Designing a minibinder for an acetolactate synthase small subunit

The target is the small subunit of acetolactate synthase from Permianibacter, or possibly one domain of it. The binding site is a face of beta strands with adjoining loops, and a 93-residue minibinder lays its first two helices against it.

Target sequence: MESVMFLTVRNNEGALERLLRVTRHRGFAVQSLQVQNSRSQDIYDVTLRLTGERATENLSRQLGKLVDVMSVNAVAEPMLLRSAV

Starting binder: SEIQKIVQELVNRLYRALKKVLKKMDEKEKERILDIVLKLLFKILKVAQDVKDKDELKEKVKRVMESFFKKNNIPEEVQKEFFKVVDEFFAEQ

Modelled complex:
Amino acid sequence: MESVMFLTVRNNEGALERLLRVTRHRGFAVQSLQVQNSRSQDIYDVTLRLTGERATENLSRQLGKLVDVMSVNAVAEPMLLRSAV
Amino acid sequence: SEIQKIVQELVNRLYRALKKVLKKMDEKEKERILDIVLKLLFKILKVAQDVKDKDELKEKVKRVMESFFKKNNIPEEVQKEFFKVVDEFFAEQ
């Protein structure tokens, strides 16, 4: 199952590394990572394409706990069609 | 906010529509177009931060889409589907 997350991330040392480590530790494979400077030089716009067997709600919450991460917007799958997780 | 919830649902619909159109394409073209168009979806999410109501949201989303499609080599069938989805979505609001 493929999922997409849009994140805004502070440009702290190691921020991208921490984001990826949490993602993989939660059992998601990263299909693509796009990083661009936002309107501010100190902020990245990050787009993650992910695959995994789990719904993304827990990952979104965990990524949002990172000090570097300012916002997380996940593209939702229809949860009613995936009730047996 | 209400505007943030509305734009999130719009982006979900656009993403689903994109995946359906891309199934008709070969794998290399599918990957290229997906990665490029996800940048557009991110831009649409950001538009919601600066708008006050649904009418302003609709106009800014269409403007962002028009500008994005002019700058990028996106297949016409993706463009047509996106405008169709946007028109249908806002008619429901």
């Amino acid at each position: 199952m493929e999922s997409v997350m849009f994140l805004t991330v502070r440009n702290n040392e190691g921020a991208l590394e921490r984001l990826l480590r949490v993602t993989r530790h939660r059992g998601f494979a990263v299909q693509s990572l796009q990083v661009q400077n936002s309107r501010s030089q100190d902020i990245y716009d990050v787009t993650l394409r992910l695959t995994g067997e789990r719904a993304t709600e827990n990952l979104s919450r965990q990524l949002g706990k990172l000090v570097d991460v300012m916002s997380v917007n996940a593209v939702a799958e229809p949860m009613l069609l995936r009730s047996a997780v | 906010s209400e505007i943030q919830k509305i734009v999130q649902e719009l982006v979900n619909r656009l993403y689903r529509a994109l995946k359906k159109v891309l199934k008709k394409m070969d794998e290399k073209e599918k990957e290229r177009i997906l990665d490029i168009v996800l940048k557009l979806l991110f831009k649409i999410l950001k538009v919601a931060q600066d708008v006050k109501d649904k009418d302003e949201l609709k106009e800014k989303v269409k403007r962002v889409m028009e500008s994005f499609f002019k700058k990028n080599n996106i297949p016409e069938e993706v463009q047509k589907e996106f405008f169709k989805v946007v028109d249908e979505f806002f008619a429901e609001q």

All structures and binding effects described here come from prediction, not measurement. Each variant carries one mutation in the binder and is compared with the running best, initially the starting design.

Does Phe42Met sacrifice binding strength? Yes, predicted strength falls. Phe42, on helix 2, lies against the target's Phe6, Thr8 and Asp45. Methionine keeps Phe6 and Asp45 but loses Thr8, suggesting that a flexible chain covers this patch less well than a flat ring.

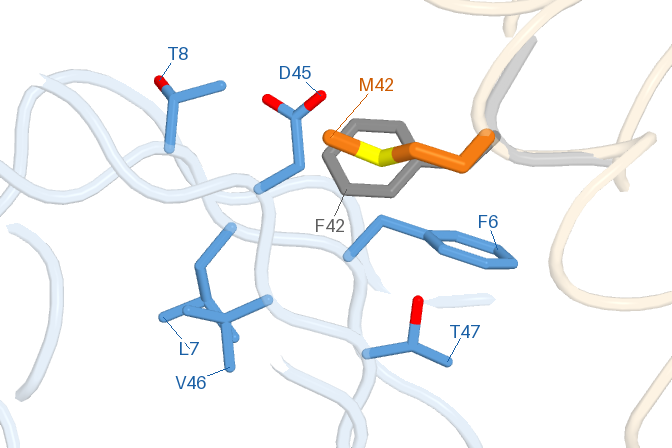
Phe42Met near the target's Phe6, Thr8 and Asp45, with the old side chain gray, the new one orange and target residues blue. Only one of the repeated predictions is pictured each time, with dashes for its possible hydrogen bonds; the discussion ignores those that don't recur across predictions.

Could you tell me whether Leu41Phe tends to improve or spoil binding? It is predicted to spoil it. Both side chains meet the target's Phe6 from helix 2, and the binder's Val11 gains contact with the target's Val75. These contacts do not explain the decline.

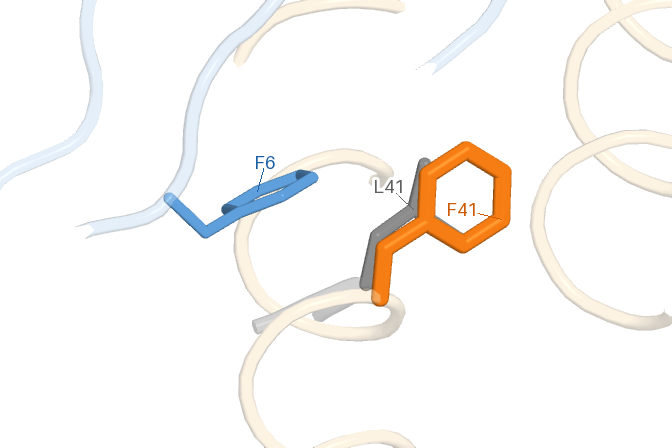
Leu41Phe beside the target's Phe6.

What is the expected outcome of Arg16Ile? Probably improved binding, and this variant becomes the running best. Both residues rest on the target's loop residue Pro78, whose nonpolar ring may suit isoleucine better than a long, charged chain. Nearby on helix 1, Asn12 and Lys19 settle against the target's Val75 and Glu77, respectively.

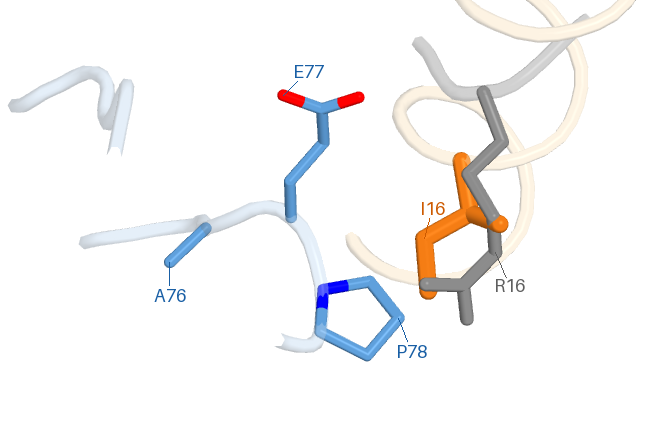
Arg16Ile with the target's Ala76, Glu77 and Pro78.

How does Phe42His affect affinity? Predicted affinity drops sharply. Histidine still reaches the target's Phe6 and Asp45, but its smaller, polar ring is probably a poor substitute on this surface. Farther away, the binder's Tyr15 and Lys19 lose their packing with the target's Ala76 and Glu77.

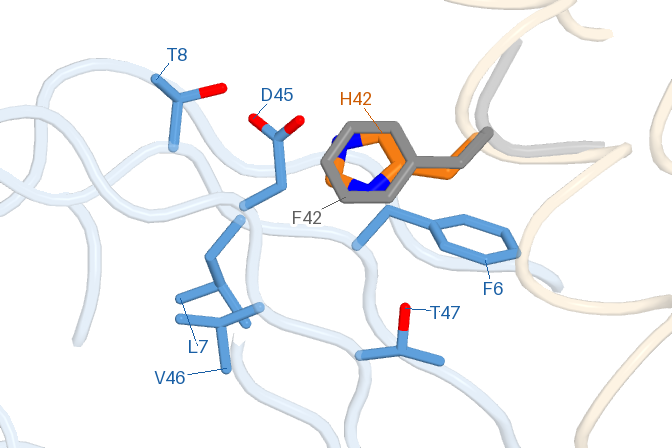
Phe42His among the target's Phe6, Thr8 and Asp45.

Lys46Met: keep or toss? Toss, since modelled binding worsens. From helix 2, lysine makes a hydrogen bond to the target's Ser38 and a salt bridge with its Asp45. Methionine gives up both and only grazes Thr8, which likely accounts for the loss.

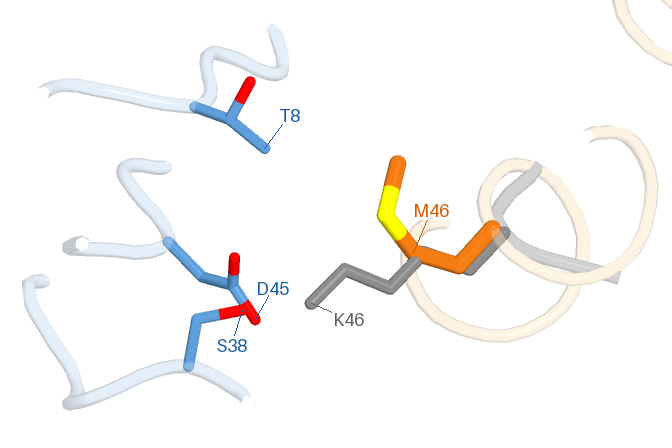
Lys46Met near the target's Thr8, Ser38 and Asp45.

Does Gln8Glu cost binding strength? No, predicted strength is about the same, and Gln8 stays. On helix 1, glutamine hydrogen-bonds to the target's Asn73 and the backbone of Ala74, whereas glutamate simply leans on Asn73. Those bonds apparently add little, perhaps because water competes for them.

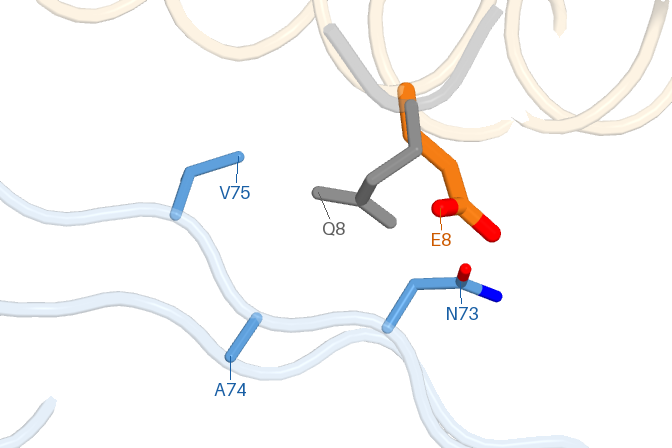
Gln8Glu with the target's Asn73, Ala74 and Val75.

Would you say Tyr15Leu helps or harms binding? It is predicted to harm it greatly. Tyrosine spreads from helix 1 over the target's Val4, Val75 and Ala76, while leucine reaches only the valines. The binder's Gln8 also loses its bond to the target's Asn73, and a salt bridge gained between the binder's Lys19 and the target's Glu77 does not compensate. The ring's breadth seems to matter.

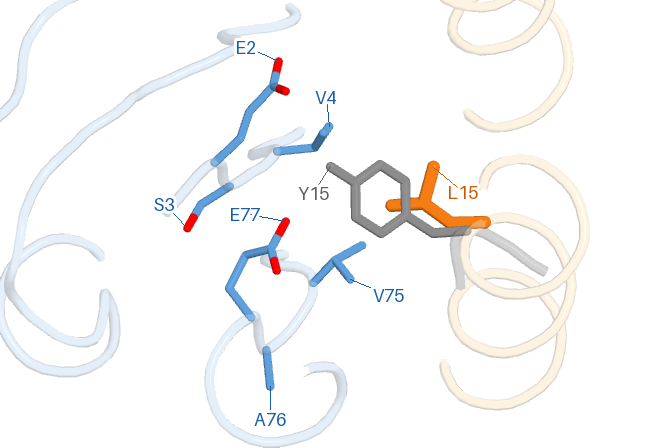
Tyr15Leu near the target's Val4, Val75 and Ala76.

What should we expect from Leu45His? Probably diminished binding. Histidine retains this helix 2 position's contacts with the target's Phe6 and Asn73, though the binder's Gln8 loses its bond to Asn73. Placing polar ring nitrogens against Phe6 is plausibly less favorable than covering it with leucine.

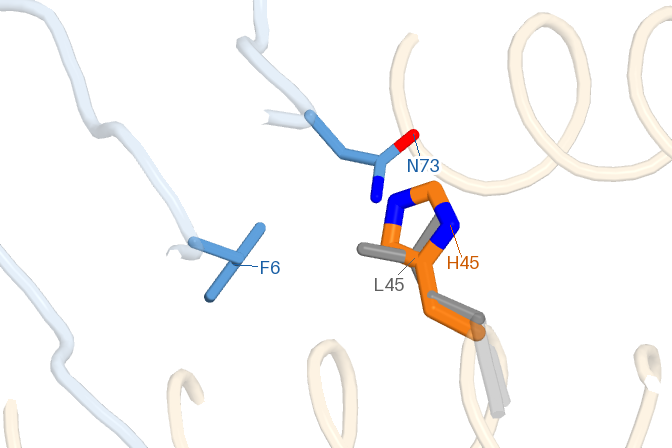
Leu45His beside the target's Phe6 and Asn73.

What does Val11Trp do to affinity? The prediction is far worse, with no reliable bound arrangement. Valine, on helix 1, only brushes the target's Phe6 and Val75. Tryptophan may be too large for the space, though there are no dependable contacts to confirm that.

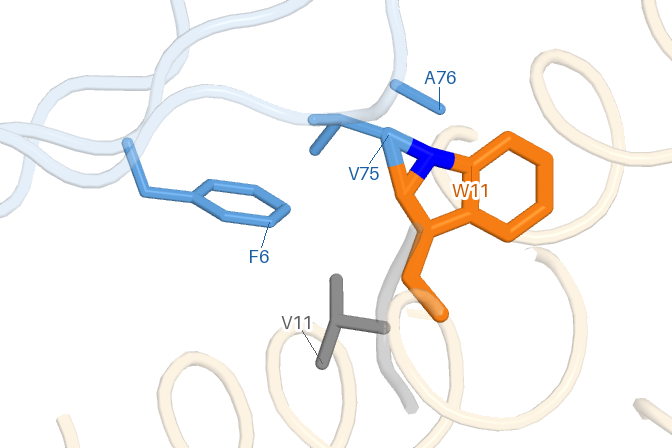
Val11Trp with the target's Phe6, Val75 and Ala76.

Is Glu31Gln one to keep or to toss? Either would do, as computed binding hardly moves, so Glu31 remains. Its salt bridge from helix 2 to the target's Arg49 becomes a hydrogen bond. A neutral partner appears sufficient, perhaps because the binder's Asp35 also pairs with that arginine.

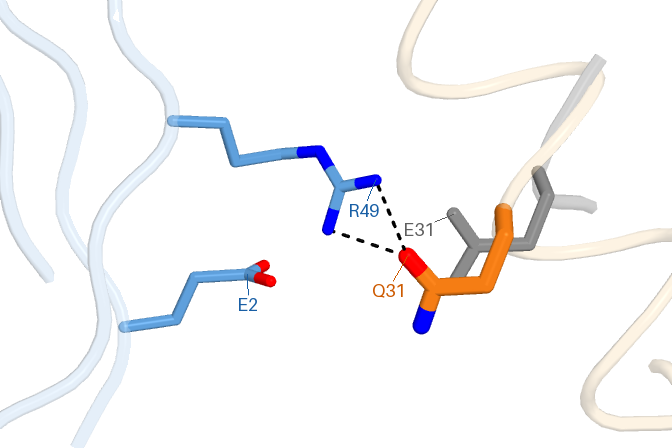
Glu31Gln near the target's Glu2 and Arg49.

Does Leu38Phe give up binding strength? Yes, a great deal in the prediction. Both residues sit on helix 2 among the target's Val4, Phe6, Thr47 and Arg49. With phenylalanine, the binder's Leu34 loses contact with Arg49, and polar contacts gained elsewhere do not make up the loss. The larger ring may crowd a space that leucine already fills.

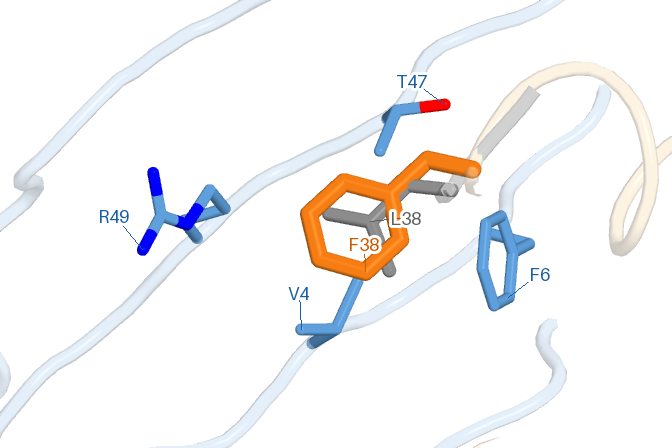
Leu38Phe among the target's Val4, Phe6, Thr47 and Arg49.

Might you tell me whether Gln8Lys improves or spoils binding? It seems to do neither in the model, and Gln8 is retained. Lysine touches and hydrogen-bonds to the target's Asn73 but drops the backbone bond to Ala74. With either charge tolerated, this position looks permissive.

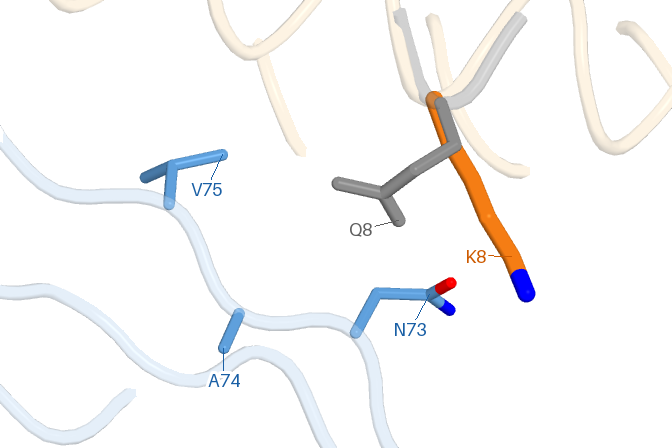
Gln8Lys with the target's Asn73, Ala74 and Val75.

What is the likely result of Leu45Asn? Much weaker predicted binding. The short, polar asparagine scarcely reaches the target's Phe6 and Asn73, and the binder's Leu38 also loses contact with Phe6. Together with the histidine variant, this points to a need for nonpolar bulk here.

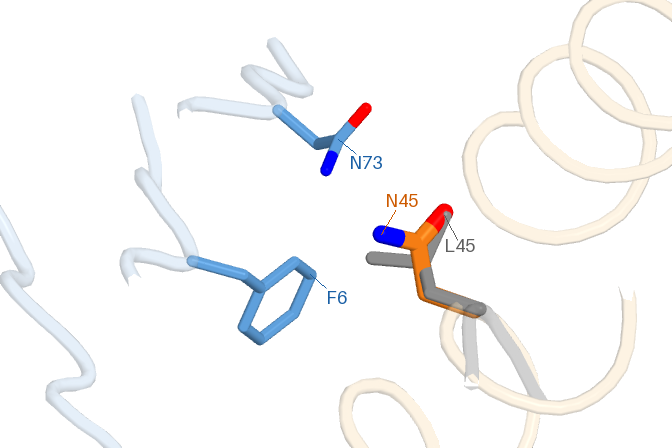
Leu45Asn beside the target's Phe6 and Asn73.

How would you rate the effect of Phe42Ile on affinity? Computed affinity decreases steeply. Isoleucine keeps the target's Phe6 but loses Asp45, and the binder's Lys19 loses its packing with the target's Glu77. Since methionine and histidine also fall short, the position seems to need a ring that is both broad and nonpolar.

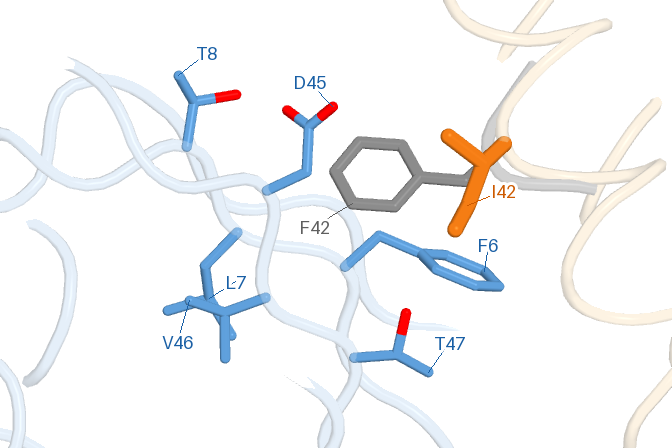
Phe42Ile among the target's Phe6, Thr8 and Asp45.

Asn12Gln: keep or toss? Keep, because predicted binding improves, and it joins Ile16 in the running best. Glutamine preserves the contact from helix 1 to the target's Val75 and adds a hydrogen bond to the backbone of Ala76, probably thanks to its extra methylene. The binder's Lys19 also gains a salt bridge with the target's Glu77.

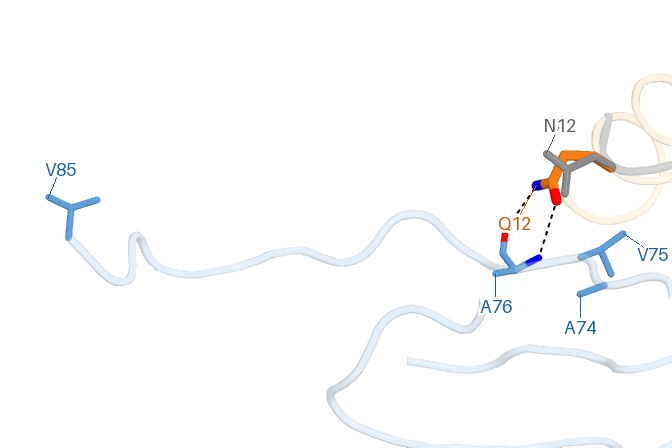
Asn12Gln with the target's Ala74, Val75 and Ala76.

Does Lys39Gln sacrifice binding strength? No, modelled strength is roughly preserved, and Lys39 stays. Lysine, on helix 2, only skims the target's Gln34, while glutamine forms a hydrogen bond to it. An extra bond on the fringe of the interface need not bring a gain.

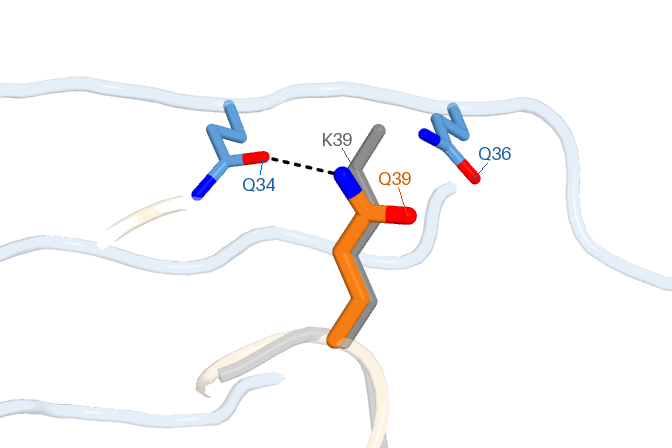
Lys39Gln near the target's Gln34 and Gln36.

The best design overall is Asn12Gln/Arg16Ile. It is predicted to bind far better than the starting design, and its interface is modelled with confidence.

Final binder: SEIQKIVQELVQRLYIALKKVLKKMDEKEKERILDIVLKLLFKILKVAQDVKDKDELKEKVKRVMESFFKKNNIPEEVQKEFFKVVDEFFAEQ

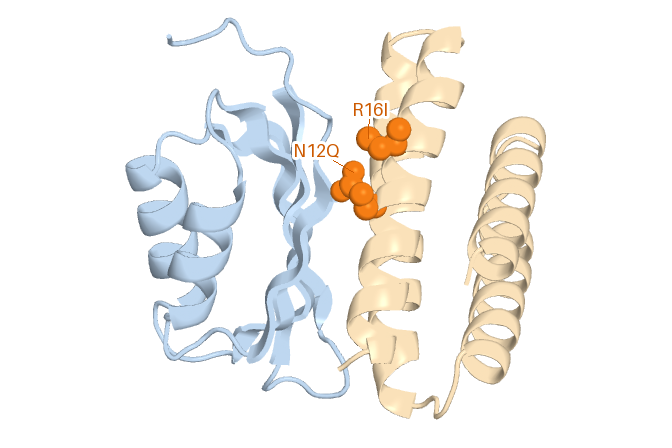
The final complex, with the target pale blue, the binder pale orange and the side chains of Asn12Gln/Arg16Ile as orange spheres.

The predictions favor a closely fitted nonpolar core around the target's Phe6 and Val4. On the binder, that means leucines at 38, 41 and 45, phenylalanine at 42, and the broad ring of Tyr15 extending over the target's Val75 and Ala76. Around this core they favor nonpolar Ile16 against the target's Pro78, Gln12 reaching the backbone of its Ala76, and Lys46 pairing with its Ser38 and Asp45. Binder positions 8, 31 and 39 tolerate the polar alternatives tried.

The predictions argue against large aromatics at binder positions 11, 38 and 41, polar residues at 42 and 45, replacing the ring at 15 or 42 with an aliphatic chain, and giving up the charged side chain at 46.